The target was the CYTH domain of inorganic triphosphatase from Escherichia coli.

Target sequence: AQEIELKFIVNHSAVEALRDHLNTLGGEHHDPVQLLNIYYETPDNWLRGHDMGLRIRGENGRYEMTMKVAGRVTGGLHQRPEYNVALSEPTLDLAQLPTEVWPNGELPADLASRVQPLFSTDFYREKWLVAVDGSQIEIALDQGEVKAGEFAEPICELELELLSGDTRAVLKLANQLVSQTGLRQGSLSKAARGYHLAQGN

Starting minibinder sequence: MKIEIEIGFDFVTIEIKPYGLEHTMPYEEFVRAVRDGEWREVQINRLVEKGRNEHGLSDEQLSAIAFNLRNLLQSYGE

This is the structural model for those sequences.
Amino acid sequence: AQEIELKFIVNHSAVEALRDHLNTLGGEHHDPVQLLNIYYETPDNWLRGHDMGLRIRGENGRYEMTMKVAGRVTGGLHQRPEYNVALSEPTLDLAQLPTEVWPNGELPADLASRVQPLFSTDFYREKWLVAVDGSQIEIALDQGEVKAGEFAEPICELELELLSGDTRAVLKLANQLVSQTGLRQGSLSKAARGYHLAQGN
Amino acid sequence: MKIEIEIGFDFVTIEIKPYGLEHTMPYEEFVRAVRDGEWREVQINRLVEKGRNEHGLSDEQLSAIAFNLRNLLQSYGE
């Protein structure tokens, strides 16, 4: 069976109509859950230089620090070992990671003072699990923002993932949502975008 | 394998996991690839060649990618 995920960048103005439509589909609904991700690095890219990735993930006030280490490819599949530590606050505590994550078997003495947030995502995820023509589809609506230093950009995205059944069902649902909710309404034509960009936007 | 399609306002990006192989095209060209078999094959070939040249994928892997993507895009247009 073919595995597929569709992601739409959604105009924020279409969110209410989209949510209302999704609520009519008769499936299981999960109230929005806040998801926070803070990715860390040193100014000299020390973590990347050792093929390491460090983040804090938060969900409804529960936090987890994750250290990803160098990945391996097994049978065409990319795998990366992860080390997870539960946190009471969204603040790094590198001493709680097992010593085996560190290149020389111990936490470098100055590392904690050198790591800092690189970027973060902070959004609410609302979910529906629906049946379409006997297929099961998971729908996620994400609303929030991405921050990097002083810059922030909105997140407004709709994901459709086929969990079981026929790919055609997820494509059918996607087409219905596009036509019936206006999720792409308000997109500028190429000419309108050209004029808009020429005006400094 | 998993095919992820990100449909933005201006551009559509198709990614083939786990290889990290991706191809981005204007939205109108994606719509055309869904409707027009000749253009579909052009876009599939571009992604396949990228997989060969930049990701070192084998002929077997590339054939599977092309087959699955072709079927998906045809189904999208039905």

However plausible they seem, the structures and binding effects described here were predicted, not measured.

## Variant 1: L72->I/Y76->M

The double mutation L72->I/Y76->M, in the binder's third helix, ranked about level with the starting design, which remained the template. Binder L72 had rested against target I4 and L171, whereas isoleucine touched target Q2 and I4. At binder position 76, methionine kept target L171 but exchanged L6 for Y195. The binder shifted and picked up contacts elsewhere, including a salt bridge from its E4 to target K7, so gains and losses may have cancelled.

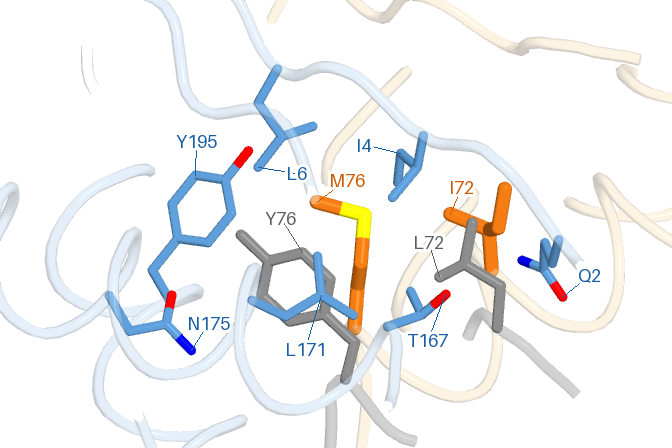
L72->I/Y76->M, with old side chains in gray, new ones in orange, and target residues including Q2, I4, L6, L171 and Y195 in blue. Here and below, any dashes link polar atoms that lie close in one sampled model; only those that persist from model to model count as bonds in the text.

## Variant 2: Y76->M

On its own, Y76->M ranked lower than the template. The tyrosine had spanned target L6 and L171, but methionine reached only L171. Binder I7 and F9 also lost their respective contacts with target F8 and N11, despite some gains along the first strand. A broad ring probably covered the two leucines better than a flexible chain, and L72->I appeared to have offset that cost in variant 1.

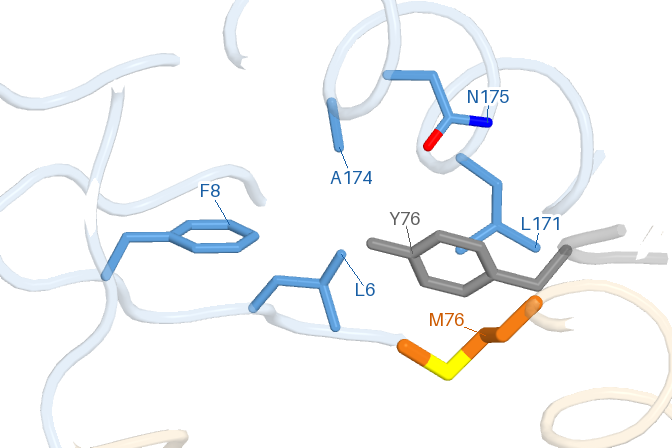
Y76->M beside target L6, F8, L171, A174 and N175.

## Variant 3: Y27->F

Y27->F, in the binder's first helix, made the design far less likely to bind, by the model. The tyrosine had lain against target R184. The variant could not be placed reliably on the target, leaving no new contacts to interpret. Since the mutation removed only a hydroxyl, a polar tip on the ring seemed to matter beside this arginine.

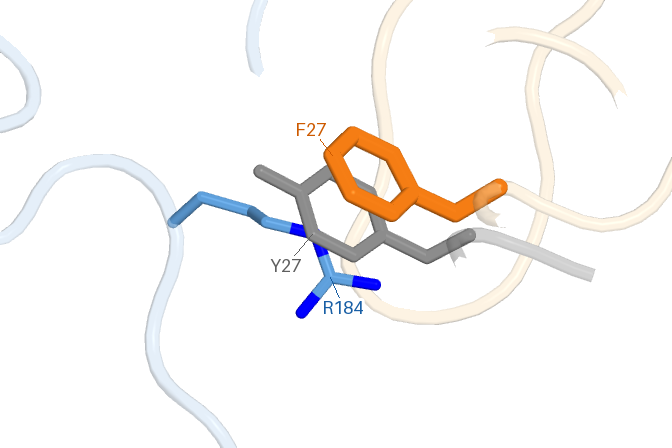
Y27->F with target R184.

## Variant 4: I7->N/F9->W

With I7->N/F9->W, the design ranked far lower. Binder I7, in the first strand, had formed backbone hydrogen bonds with target K7 and I9 while its side chain met target F8. Binder F9, in the following loop, had nestled among target I9, V10, N11 and R184. No dependable binding arrangement emerged for the variant. Either a polar asparagine at a hydrophobic contact or an oversized tryptophan could have been responsible, and their effects were not separated.

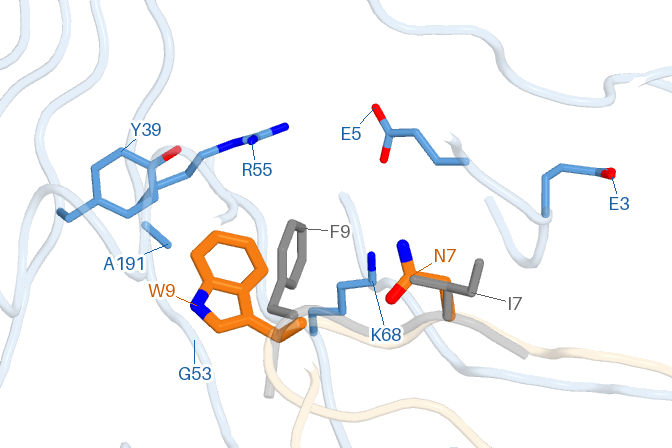
I7->N/F9->W with the old binder laid onto the new pose, showing target residues including E3, E5, Y39, R55 and K68.

## Variant 5: E4->Y

The first-strand mutation E4->Y ranked far below the template. Binder E4 had pressed against target E5, bringing two negative charges together. Tyrosine removed one of those charges, yet the binder's position became uncertain. Neutralizing the site was evidently not enough, and a bulky aromatic ring may have suited this charged surface poorly.

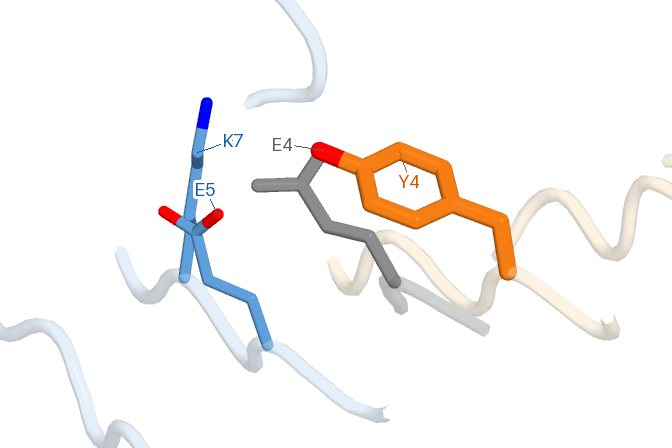
E4->Y with target E5 and K7.

## Variant 6: E4->K

E4->K ranked higher and became the new template. Like the glutamate before it, the lysine lay against target E5, but now with the opposite charge. It also sat near target K7, so one like-charge pairing had replaced another. The result suggested that complementing target E5 mattered more than repulsion from target K7, although no salt bridge from the new lysine appeared in this structure.

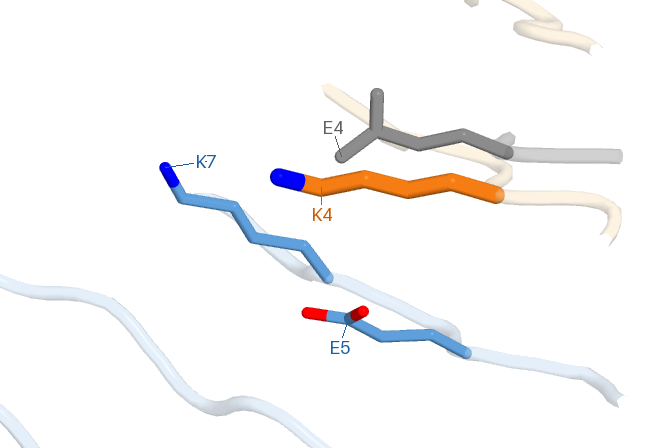
E4->K with target E5 and K7.

## Variant 7: Y27->F

On the template carrying K4, Y27->F ranked lower. Here binder Y27 had both leaned on target R184 and hydrogen-bonded to it. Phenylalanine stayed against the arginine and reached target A191, but could not supply the hydrogen bond. Binder F9 also lost its hold on target R184 and L188, and gains such as a salt bridge from binder K4 to target E5 did not compensate. The hydroxyl may have helped position the arginine for the binder's loop.

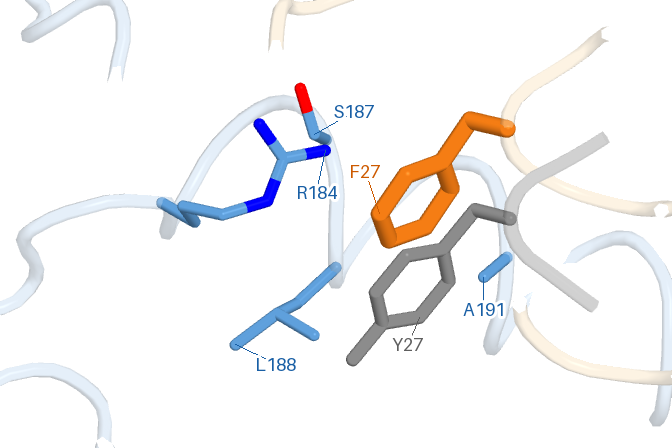
Y27->F near target R184, S187, L188 and A191.

## Variant 8: K2->F

By the model, K2->F left the design far less likely to bind. Binder K2, in the N-terminal loop, had touched target E3 and formed a salt bridge with target E161. The variant yielded no trustworthy complex. Phenylalanine offered no charge to pair with this acidic patch, which was a likely reason for the drop.

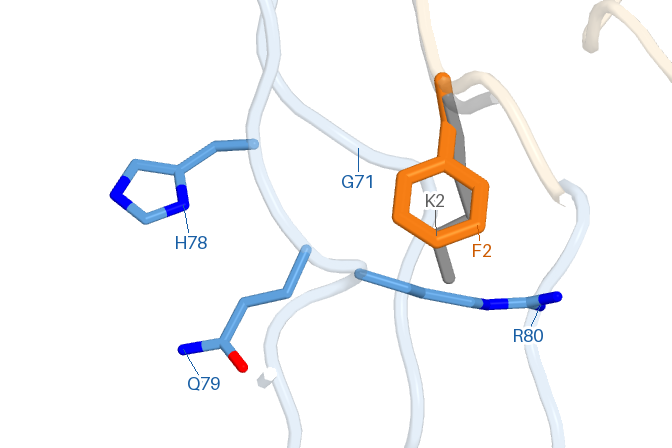
K2->F with the old binder laid onto the new pose, showing target G71, H78, Q79 and R80.

## Variant 9: Y27->L

Y27->L sent the design far lower in the ranking. The template's tyrosine had engaged target R184 through both packing and a hydrogen bond, while the leucine variant had no convincing placement. Leucine lacked the hydroxyl and also the flat ring that can lie along an arginine. Losing both plausibly explained why it fared worse than phenylalanine on the same template.

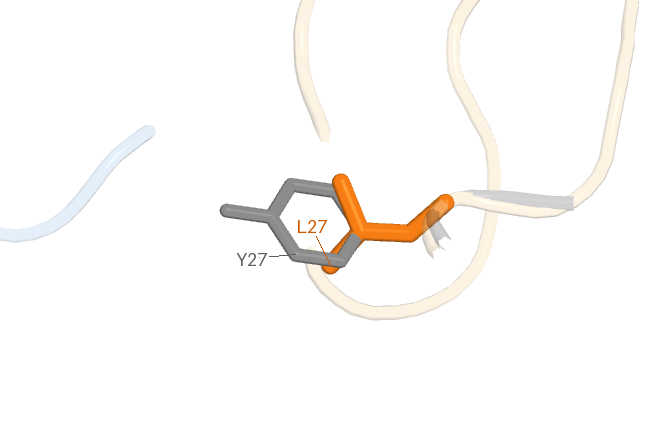
Y27->L with the old binder laid onto the new pose and no target residue close enough to be drawn.

## Variant 10: E78->D

Shortening the binder's C-terminal residue with E78->D left the ranking essentially unchanged, and the mutation was not kept. The glutamate had only grazed target R168, and aspartate made no lasting contact. Elsewhere, binder N68 gained a backbone hydrogen bond to target Q2, while binder F9 lost packing against target R184 and L188. The terminal contact appeared to contribute little.

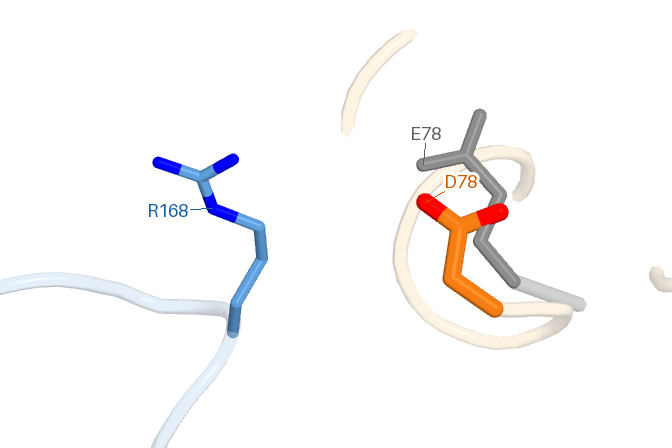
E78->D with target R168.

## Variant 11: G20->E

G20->E, in the binder's third strand, made binding more likely by the model and joined K4 in the template. The glycine had made no consistent target contact, and glutamate only brushed target R80. Binder E6 gained a salt bridge with target K7, while binder F9 lost packing against target R184 and L188. These contacts did not clearly explain the gain. Attraction to target R80 or a steadier strand without glycine may have helped.

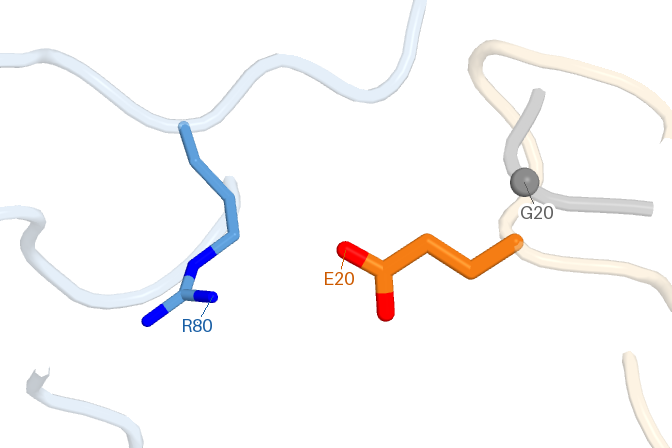
G20->E with target R80.

## Variant 12: Y76->M

Against the template carrying K4 and E20, Y76->M ranked lower. Methionine again kept target L171 and let go of target L6. The binder shifted, forming some new contacts but breaking the backbone hydrogen bonds from its I7 to target I9 and from its G8 to target R184. The tyrosine therefore seemed to help seat the whole binder, with effects reaching the far end of the paired strand.

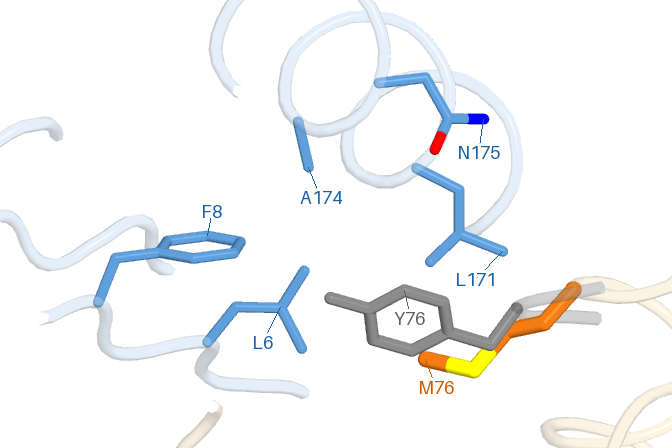
Y76->M among target L6, F8, L171, A174 and N175.

## Variant 13: Q61->H

The third-helix mutation Q61->H ranked about the same as the template, which was retained. Glutamine had made glancing contact with target G76, and histidine made an equally faint one with target G75. Added contacts elsewhere, such as binder Y76 with target N175, brought no clear benefit. This glycine-bearing target loop probably offered little for either side chain to grip.

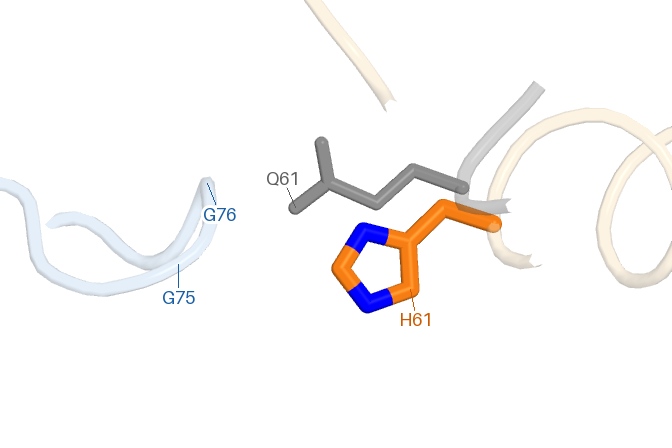
Q61->H beside target G75 and G76.

## Variant 14: Y27->I

With Y27->I, the model rated the design far less likely to bind. The tyrosine's packing and hydrogen bond with target R184 gave way to a complex too uncertain to interpret. Like leucine, isoleucine supplied neither ring nor hydroxyl, and its branching near the backbone may also have suited the helix less well. Hydrophobic bulk alone did not appear to satisfy this position.

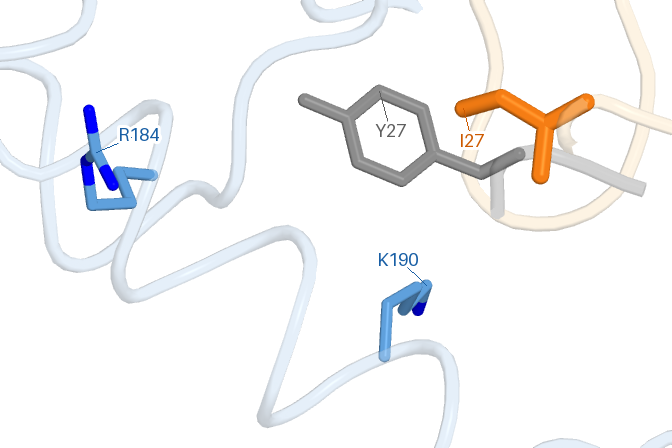
Y27->I with target R184 and K190.

## Variant 15: F9->E

F9->E ranked far lower than the template. The binder's phenylalanine had covered target I9, V10 and N11, with its backbone hydrogen-bonded to target R184. The glutamate variant could not be positioned with confidence. Although an acid might have paired with the nearby arginine, the outcome suggested that the ring's nonpolar surface was worth considerably more.

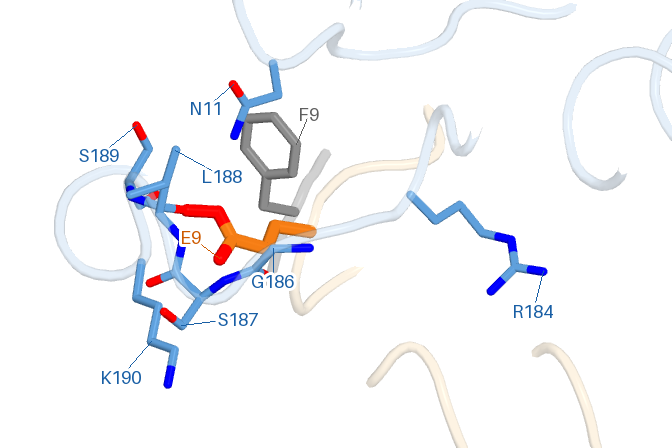
F9->E with target residues including N11, R184, L188 and K190.

## Variant 16: N71->E/S75->L

Together, the third-helix mutations N71->E/S75->L ranked higher, and both were carried forward. Binder position 71 made no persistent target contact as either asparagine or glutamate. Binder S75 had only skimmed target R168 and L171, whereas leucine settled against target T167 and R168. Added packing on the nonpolar parts of those residues was a plausible explanation, but neither mutation was tested alone, so an electrostatic or helix-stabilizing contribution from binder E71 remained possible.

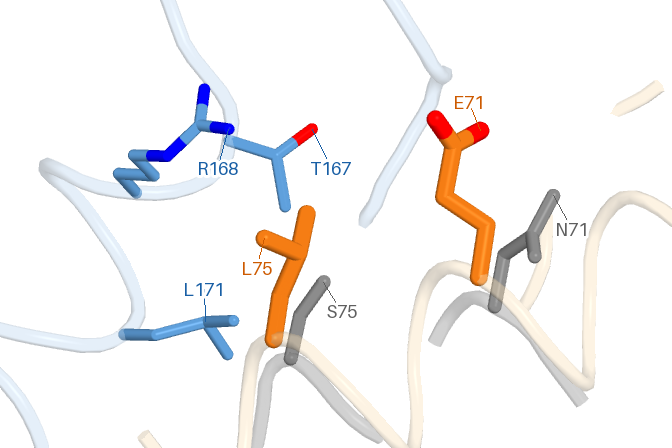
N71->E/S75->L near target T167, R168 and L171.

## The resulting design and the target's preferences

Variant 16 was the best design overall. It carried E4->K/G20->E/N71->E/S75->L and ranked far higher than the start.

Final sequence: MKIKIEIGFDFVTIEIKPYELEHTMPYEEFVRAVRDGEWREVQINRLVEKGRNEHGLSDEQLSAIAFNLRELLQLYGE

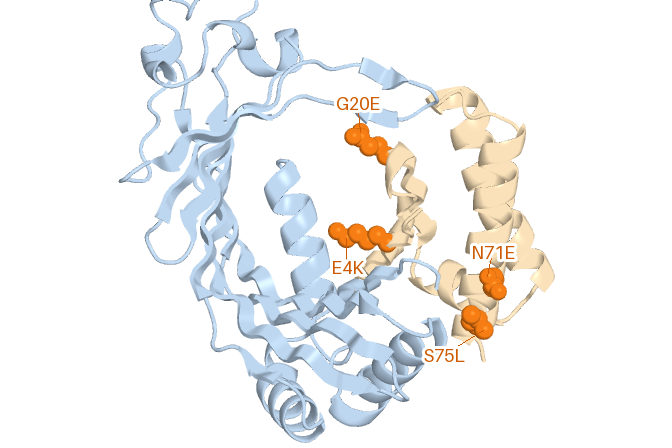
The whole final complex, with the target in pale blue, the binder in pale orange and the side chains that differ from the start as orange spheres.

The predictions favored a binder whose first strand paired with the target's, with binder I3, I5 and I7 making backbone hydrogen bonds along target E3, E5, K7 and I9. The hydrophobic side chains of binder I5 and I7 met target L6 and F8. The charged residues alongside matched their partners: lysine at binder position 2 for target E3, E5 and E161, lysine at position 4 for target E5, and glutamate at position 6 for target K7.

Around target R184, the model preferred tyrosine at binder position 27, apparently for both its ring and its hydroxyl, and phenylalanine at position 9, with the backbones of binder G8 and F9 also bonding to the arginine. On the third helix it favored tyrosine at position 76, spanning target L6 and L171, next to a hydrophobic residue at 72. Leucine at binder position 75 together with glutamate at 71 improved the ranking, as did glutamate at 20, which lay against target H78 in the final complex. The substitutions tried at binder positions 61 and 78 made little difference.

The predictions argued against aromatic replacements at binder positions 2 and 4, an acid at 9, the pair I7->N/F9->W, methionine at 76 as a lone change, and phenylalanine, leucine or isoleucine in place of binder Y27.